Editing an antibody Fv against twinfilin

The target was the ADF-H domain of Drosophila melanogaster twinfilin: EQLAKVFGKAKNGKFRVIKVSIENEQLSCGATAETKKDWERDYDKLIGPLLEKDVPCYILYRLDAKIPLGYSWLLISWTPDTASIRQKMVYASTKATLKTEFGSAYITEELHATTLDECTLEGYR

The starting Fv, numbered sequentially along each chain, was: VH: QVQLVQSGAEVKKPGSSVKVSCKASGYTFTFVLIHWVRQAPGQGLEWMGEILTFIGKADYNQRFKGRVTITADESTSTAYMELSSLRSEDTAVYYCARLNAVNLSELEIWGQGTLVTVSS VL: DIVMTQTPLSLSVTPGQPASISCRSSQSLVNSNGNTLLHWYLQKPGQSPQLLIYEVSNRFSGVPDRFSGSGSGTDFTLKISRVEAEDVGVYYCMQDLSREPTFGQGTKLEIK

Predicted starting complex, target first:
Amino acid sequence: EQLAKVFGKAKNGKFRVIKVSIENEQLSCGATAETKKDWERDYDKLIGPLLEKDVPCYILYRLDAKIPLGYSWLLISWTPDTASIRQKMVYASTKATLKTEFGSAYITEELHATTLDECTLEGYR
Amino acid sequence: QVQLVQSGAEVKKPGSSVKVSCKASGYTFTFVLIHWVRQAPGQGLEWMGEILTFIGKADYNQRFKGRVTITADESTSTAYMELSSLRSEDTAVYYCARLNAVNLSELEIWGQGTLVTVSS
Amino acid sequence: DIVMTQTPLSLSVTPGQPASISCRSSQSLVNSNGNTLLHWYLQKPGQSPQLLIYEVSNRFSGVPDRFSGSGSGTDFTLKISRVEAEDVGVYYCMQDLSREPTFGQGTKLEIK
Repeated sequence: EQLAKVFGKAKNGKFRVIKVSIENEQLSCGATAETKKDWERDYDKLIGPLLEKDVPCYILYRLDAKIPLGYSWLLISWTPDTASIRQKMVYASTKATLKTEFGSAYITEELHATTLDECTLEGYR
Repeated sequence: QVQLVQSGAEVKKPGSSVKVSCKASGYTFTFVLIHWVRQAPGQGLEWMGEILTFIGKADYNQRFKGRVTITADESTSTAYMELSSLRSEDTAVYYCARLNAVNLSELEIWGQGTLVTVSS
Repeated sequence: DIVMTQTPLSLSVTPGQPASISCRSSQSLVNSNGNTLLHWYLQKPGQSPQLLIYEVSNRFSGVPDRFSGSGSGTDFTLKISRVEAEDVGVYYCMQDLSREPTFGQGTKLEIK
């Protein structure tokens, strides 16, 4: 319910980025940030601080490209190689649920990242 | 609490280089954005550049691009600013500043400043 | 480069009286999300700068409510409703909309 409220605000333009974690086998909002500049200039500065070296998470990142529903979004699955095997499995199996709860039609790009280089703008490209 | 502690004052001759350190201590995130700002005596604030410490990516004020190098050592939570080909006009207090981790439009925490004096 | 112009450059105020500082930018500071990236800093004598107001009107934590910010687009104002002795120093507006952040020239506030 709390996560659904955050997702609703994001689709209405409130947030540039949403960090989603799994806590007690449930999806949870870990952090949010609003748009500062365009999506390219915001990318490294907003995503980098949200990542934890050994801890998986999902990142929903709003691109500036428009779709009929609003703006398109990038889903990053941050699954560092140093995370436990259990966490890797849990995040891999829960992605479909996240996409359904956010709205699969909004997610036009996906990225699976295991290294920090892959989470940079350069790595996305 | 997070603090930024800078290296001590320096006196330099024209044509030489200076390297100022800025160490983050206390509770902090692993990934930070560090800005460098200088202030000549009796003058205003001038942005010099910034670095994203987790990838070592620096961006510079075009007025300094050929002379300033900003680096970071993530393992020691220390950023460095090196200014080369020093001139008397480079005499200033040099500050490092950290933005809020989530709200990157604010210079929330500032180092104590490092006076660099350039005289012949 | 976005040029930030402050007026006045110096201000002498009797304690308890209001003060007002203007900042004008050479272009709009509004981002694509409708947020305005204009901030105010105070540098007290002998100290590092400190954040007062972010994004036009939001007071930073610990800043007294006698400080307020307003404005839109290119014209901004910092107001102090009742100046106190601790308010002396140099006030700077700053923008970080562009790739290269820029500061205004500063406004020195003194007690008369």

All structures and binding effects described here were computed, not measured.

Under the first variant, VH alanine 101 to proline and valine 102 to isoleucine, interaction with the target was predicted to be strongly disfavoured. In CDR-H3, Ala101 had made no steady contact, while Val102 had grazed target Thr32, Ala33 and Leu46. A stiffer, bulkier loop may have fitted poorly, but no reliable pose emerged to show this. The start remained the incumbent.

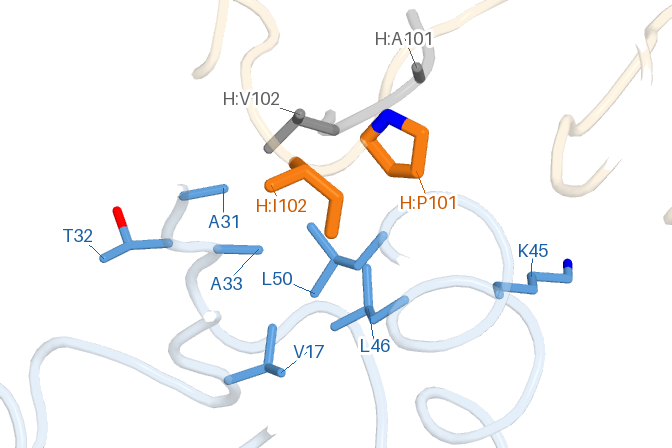
VH alanine 101 to proline and valine 102 to isoleucine near target Ala33 and Leu46, with old side chains gray, new ones orange and target residues blue. In every panel, a dashed line is a polar contact in that particular model; only those that persist from model to model count as bonds in the text.

The predicted binding call for VH phenylalanine 31 to methionine and leucine 52 to glutamine was a large loss. Phe31 in CDR-H1 had rested against target Gly48, Pro49, Leu51 and Leu116, and Leu52 in CDR-H2 against target Asp44 and Lys45. The variant could not be placed confidently, perhaps because flexible or polar replacements loosened this packing.

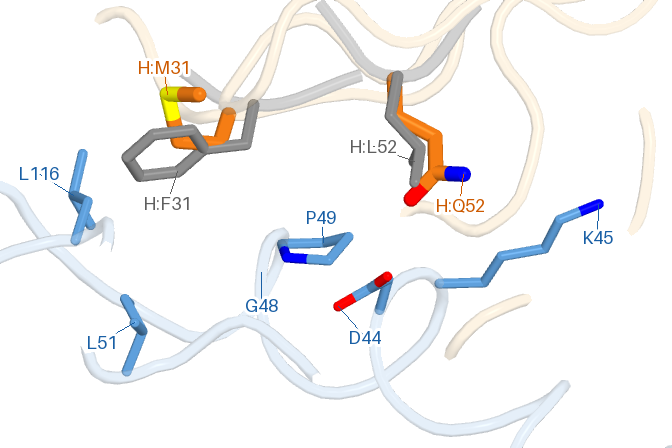
VH phenylalanine 31 to methionine and leucine 52 to glutamine, near target Lys45 and Pro49.

When VH phenylalanine 31 to tyrosine and isoleucine 55 to asparagine were introduced with VL asparagine 33 to aspartate and aspartate 96 to serine, binding was predicted to weaken greatly. Besides altering the VH Phe31 ring, these edits replaced VH Ile55 against target Thr120, VL Asn33 against target Thr35, and VL Asp96, whose backbone hydrogen-bonded to target Lys37. Without a dependable pose, the cause remained unclear.

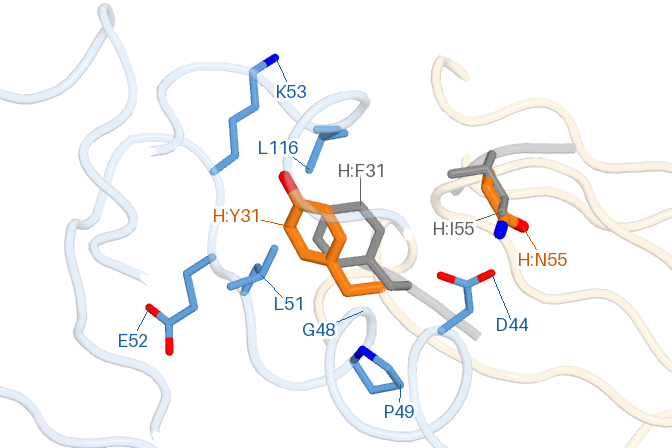
VH phenylalanine 31 to tyrosine and isoleucine 55 to asparagine, near target Asp44 and Leu51.

With the same two VH edits joined instead by VH alanine 101 to proline and serine 105 to lysine, the predicted interaction was essentially unaffected. VH Tyr31 lay against target Leu51, Glu52, Lys53 and Leu116, and VH Asn55 hydrogen-bonded to target Asp44, while neither CDR-H3 edit made steady contact. Extra packing by VH Phe54 may have offset the lost salt bridge between VL Glu55 and target Lys36. The incumbent stayed.

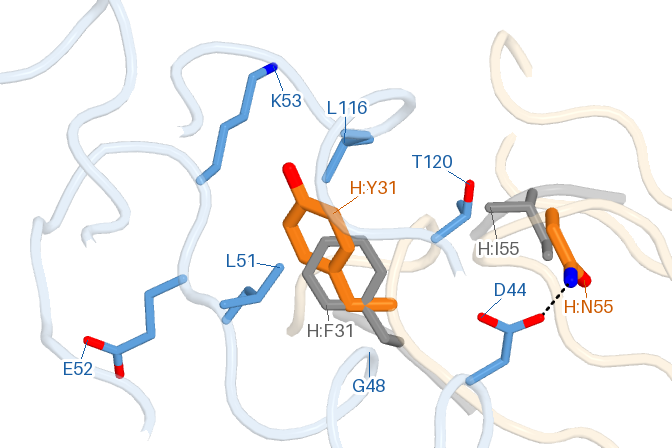
VH phenylalanine 31 to tyrosine and isoleucine 55 to asparagine, near target Asp44 and Lys53.

The computed call for VL asparagine 31 to glutamate and asparagine 33 to serine was no real change. In a shifted pose, CDR-L1 position 31 traded hydrogen bonds to the backbone of target Thr35 and Lys36 for packing against Lys36 and Lys37. VL Ser33 preserved the contact with target Thr35. The exchange appeared even, and neither edit was kept.

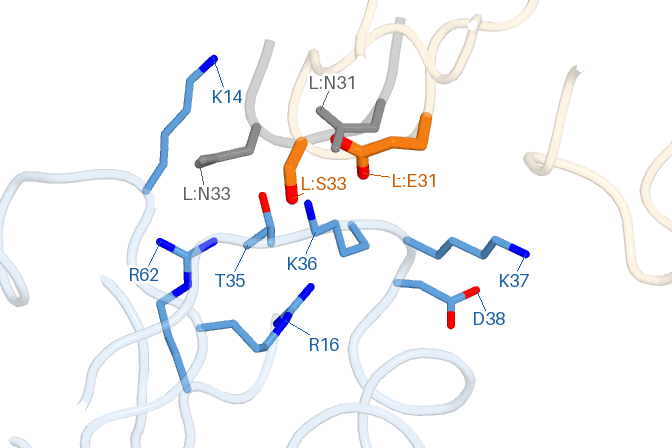
VL asparagine 31 to glutamate and asparagine 33 to serine, near target Thr35 and Lys36.

Once VH serine 105 to glutamate and VL asparagine 33 to aspartate were introduced, binding was predicted to improve greatly. The pose moved, and VL Asp33, still against target Thr35, added a hydrogen bond to it and a salt bridge to target Arg62. VH Glu105 only brushed target Ala31, Pro49 and Leu50, where serine had made no steady contact. The new charge pair seemed the likelier cause, although neither edit was tested alone. This variant became the incumbent.

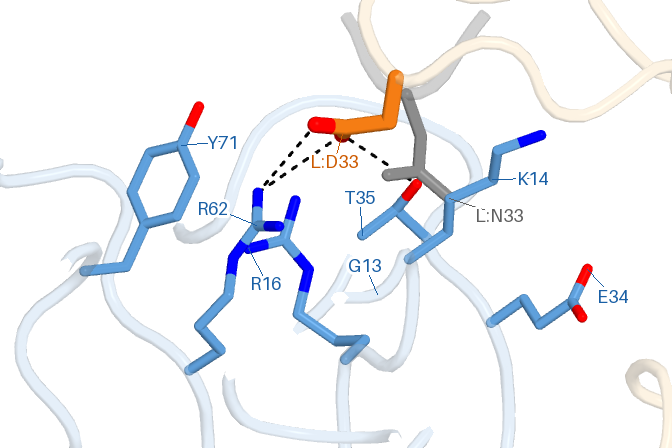
VL asparagine 33 to aspartate, near target Arg16, Thr35 and Arg62.

Under VH phenylalanine 31 to tyrosine and leucine 33 to threonine, the modelled interaction was strongly disfavoured. In the incumbent, VH Phe31 touched target Asp44, Gly48, Cys119 and Thr120. Tyrosine, in an altered pose, met target Pro49 and hydrogen-bonded to the Leu51 backbone. The smaller VH Thr33 hardly reached target Lys45, which leucine had packed against. Lost packing plausibly outweighed the new contacts, and the pair was dropped.

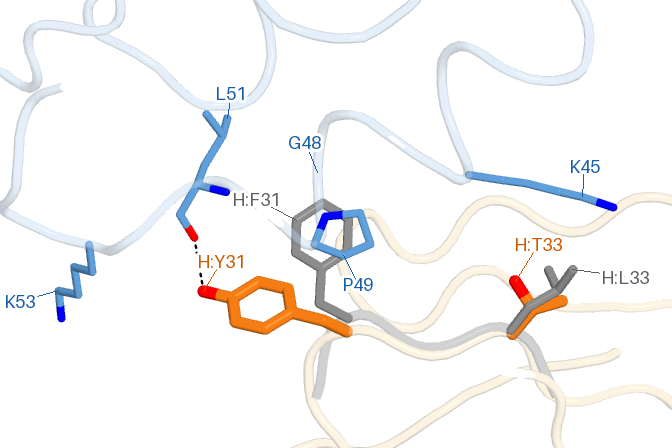
VH phenylalanine 31 to tyrosine and leucine 33 to threonine near target Lys45 and Pro49, with the old binder laid onto the new pose.

The predicted call for VH leucine 33 to threonine, leucine 52 to valine, alanine 101 to proline and glutamate 105 back to serine was a gain. As the pose shifted, VH Thr33 again loosened contact with target Lys45, while VH Val52 stayed against target Asp44. In CDR-H3, glancing contacts gave way to Pro101 packing against target Pro49 and Ser105 hydrogen-bonding to target Lys36, and VH Leu104 settled against target Lys36 and Lys45. Better seating of this loop may have been responsible. All four edits were carried forward.

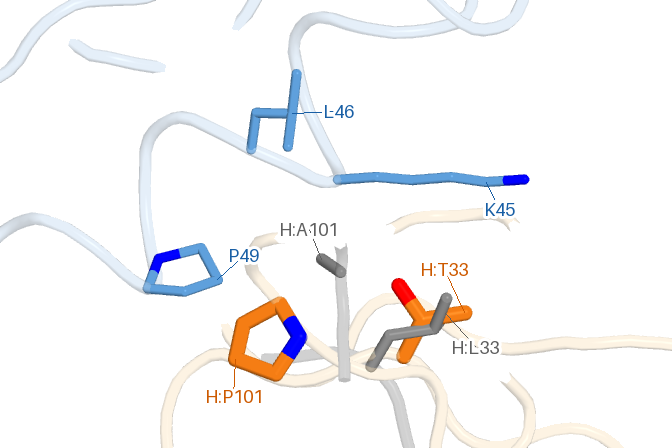
VH alanine 101 to proline and leucine 33 to threonine, near target Lys45 and Pro49.

When VH isoleucine 55 to leucine and VL histidine 39 to tryptophan were introduced, binding was expected to weaken. VH Leu55 kept the contacts with target Asp44 and Thr120, and VL Trp39 pressed against target Lys36, which histidine had only skimmed. However, the pose moved, possibly to accommodate the larger ring, and VH Phe31 and Pro101 both lost target Pro49. The incumbent stood.

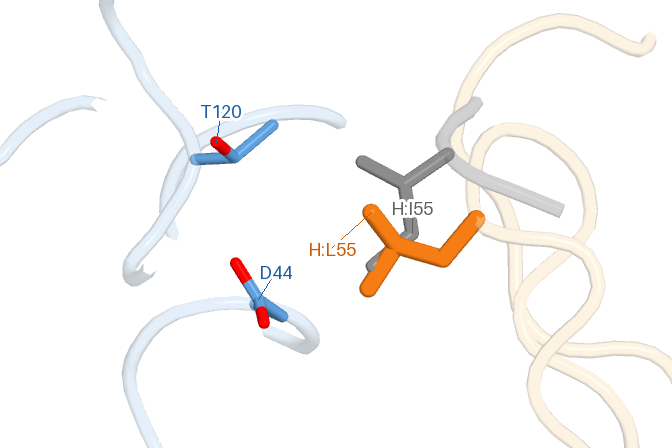
VH isoleucine 55 to leucine, near target Asp44 and Thr120.

Under VH phenylalanine 54 to leucine, isoleucine 55 to serine and leucine 99 to glutamate, plus VL arginine 99 to aspartate, interaction was predicted to be disfavoured. VH Leu54 gained packing against target Leu116 and Thr120, while VH Ser55 drew back from target Asp44 and Thr120. VH Glu99 formed salt bridges with target Lys36 and Lys45, and VL Asp99 turned repulsion from target Arg41 into a salt bridge. Yet VH Leu104 lost target Lys36, Lys45 and Leu46. Charges pay to shed water, so the bridges may not have covered that loss. None of the edits was kept.

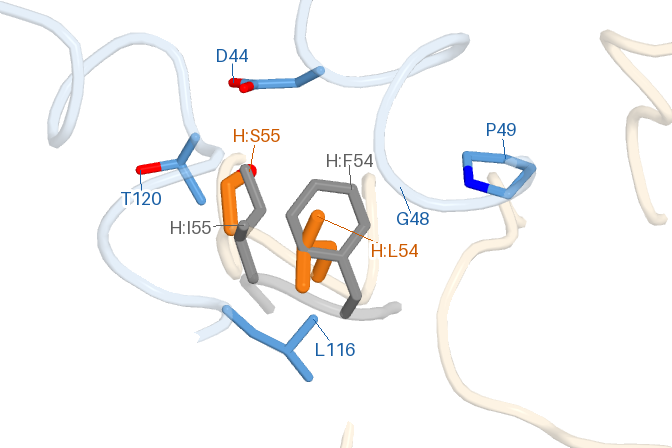
VH phenylalanine 54 to leucine and isoleucine 55 to serine, near target Leu116 and Thr120.

The computed call for VH serine 105 to glutamate and VL leucine 37 to glutamate was a loss. VL Glu37 replaced packing against target Lys36 with a salt bridge, while VH Glu105 gave up serine's hydrogen bond to that lysine. VH Pro101 and Leu104 also lost packing, again suggesting that a charge pair could not replace a well-seated CDR-H3. The incumbent was retained.

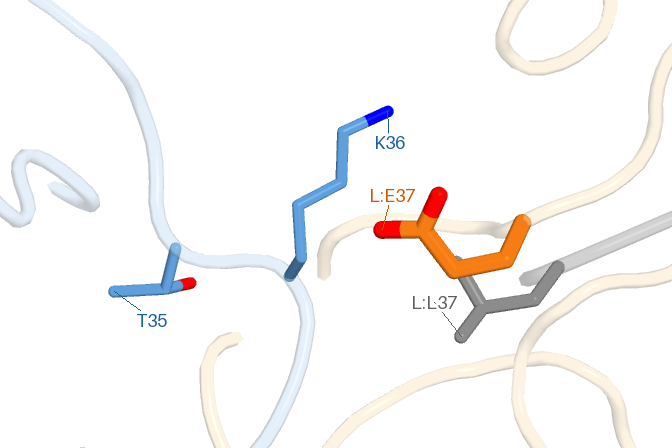
VL leucine 37 to glutamate, near target Thr35 and Lys36.

With VH phenylalanine 31 to tyrosine and phenylalanine 54 to tyrosine introduced, binding was predicted to stay about the same. VH Tyr31 touched target Gly48, Pro49 and Leu116 just as phenylalanine had, and VH position 54 exchanged a faint contact with target Thr120 for packing against Leu116. The added hydroxyls apparently contributed little, and the incumbent stayed.

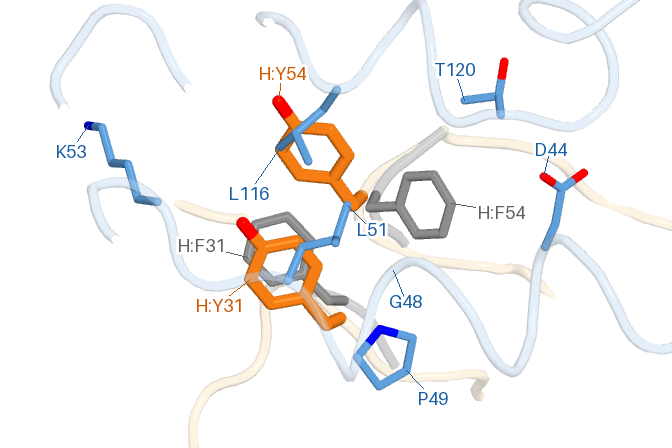
VH phenylalanines 31 and 54 to tyrosine, near target Pro49 and Leu116.

Under VH phenylalanine 31 to tyrosine and isoleucine 55 to serine, the modelled interaction was favoured. VH Tyr31 again preserved the ring's contacts, while VH Ser55 kept target Asp44 but released Thr120. Neighbouring VH Phe54 now reached target Ile47 and Leu51. The smaller serine may have let that ring settle deeper, though the edit was never isolated. Both edits entered the incumbent.

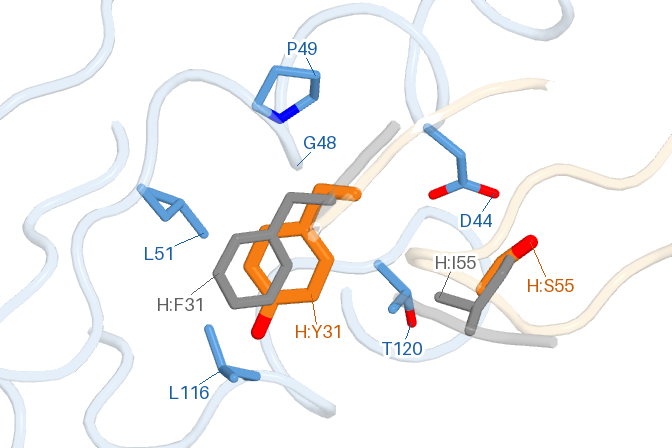
VH phenylalanine 31 to tyrosine and isoleucine 55 to serine, near target Asp44 and Leu51.

The predicted call for VH valine 52 to aspartate and phenylalanine 54 to threonine was a large loss. Valine had packed against target Asp44 and Lys45, whereas aspartate put a like charge beside Asp44. Phenylalanine had spanned target Asp44, Ile47, Gly48, Leu51, Leu116, Cys119 and Thr120, but threonine scarcely reached Thr120. The salt bridge from VH Glu50 to target Lys45 also broke. Repulsion and lost packing probably both mattered, and the variant was discarded.

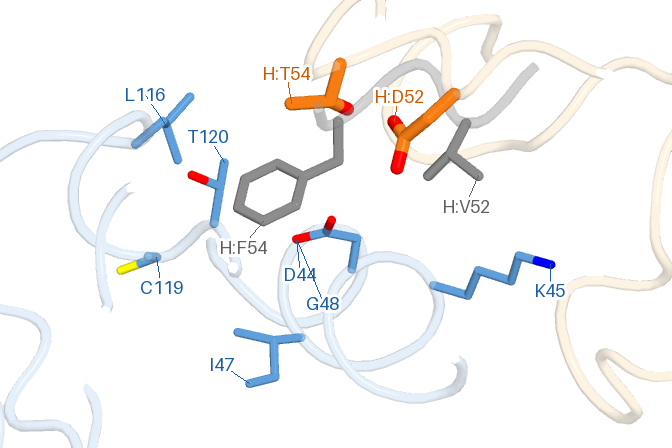
VH valine 52 to aspartate and phenylalanine 54 to threonine, near target Asp44 and Thr120.

When VH glutamate 50 to tyrosine and VL leucine 97 to tyrosine were introduced, predicted binding stayed about level. VH Tyr50 replaced the salt bridge to target Lys45 with a hydrogen bond and packing, apparently a fair trade. VL position 97 in CDR-L3 bonded to target Arg41 through its backbone with either side chain. Neither edit was adopted.

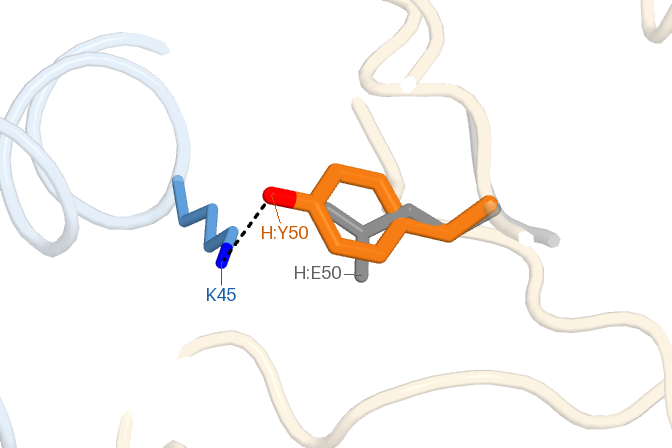
VH glutamate 50 to tyrosine, near target Lys45.

The best design overall, predicted to bind far better than the start, differed from it by VH Tyr31, Thr33, Val52, Ser55 and Pro101 and VL Asp33: VH: QVQLVQSGAEVKKPGSSVKVSCKASGYTFTYVTIHWVRQAPGQGLEWMGEIVTFSGKADYNQRFKGRVTITADESTSTAYMELSSLRSEDTAVYYCARLNPVNLSELEIWGQGTLVTVSS VL: DIVMTQTPLSLSVTPGQPASISCRSSQSLVNSDGNTLLHWYLQKPGQSPQLLIYEVSNRFSGVPDRFSGSGSGTDFTLKISRVEAEDVGVYYCMQDLSREPTFGQGTKLEIK

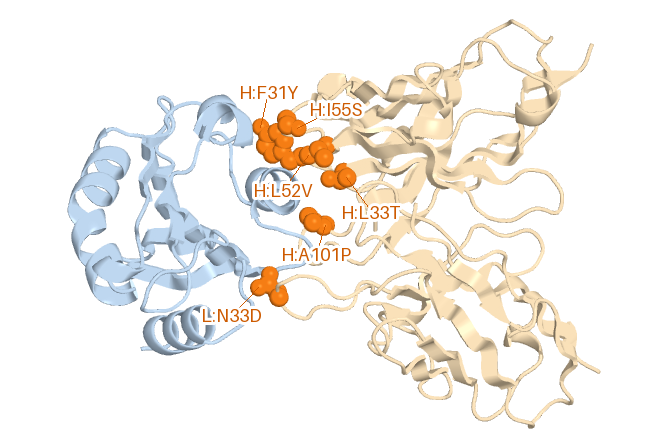
The final complex, with the target pale blue, the binder pale orange and side chains that differ from the start as orange spheres.

Taken together, the predictions favoured aromatic rings at VH 31 and 54 against the target helices around Gly48 and Leu116, with a small residue at VH 55 and a compact nonpolar one at VH 52. They favoured a CDR-H3 with Pro101 against target Pro49 and Leu104 against target Lys36, Lys45 and Leu46. Acidic side chains suited VL 33, facing target Arg16 and Arg62, and the best design also paired VL Glu55 and Asp96 with target Lys36 and Lys37. At VH 50, either glutamate or tyrosine could partner target Lys45.

The predictions disfavoured variants that put an acid beside target Asp44 while removing the VH 54 ring, or that added bulk or salt bridges around target Lys36 while losing CDR-H3 packing. These preferences came from combined edits and depended on context, since VH Tyr31, Thr33 and Pro101 each appeared in both predicted gains and predicted losses.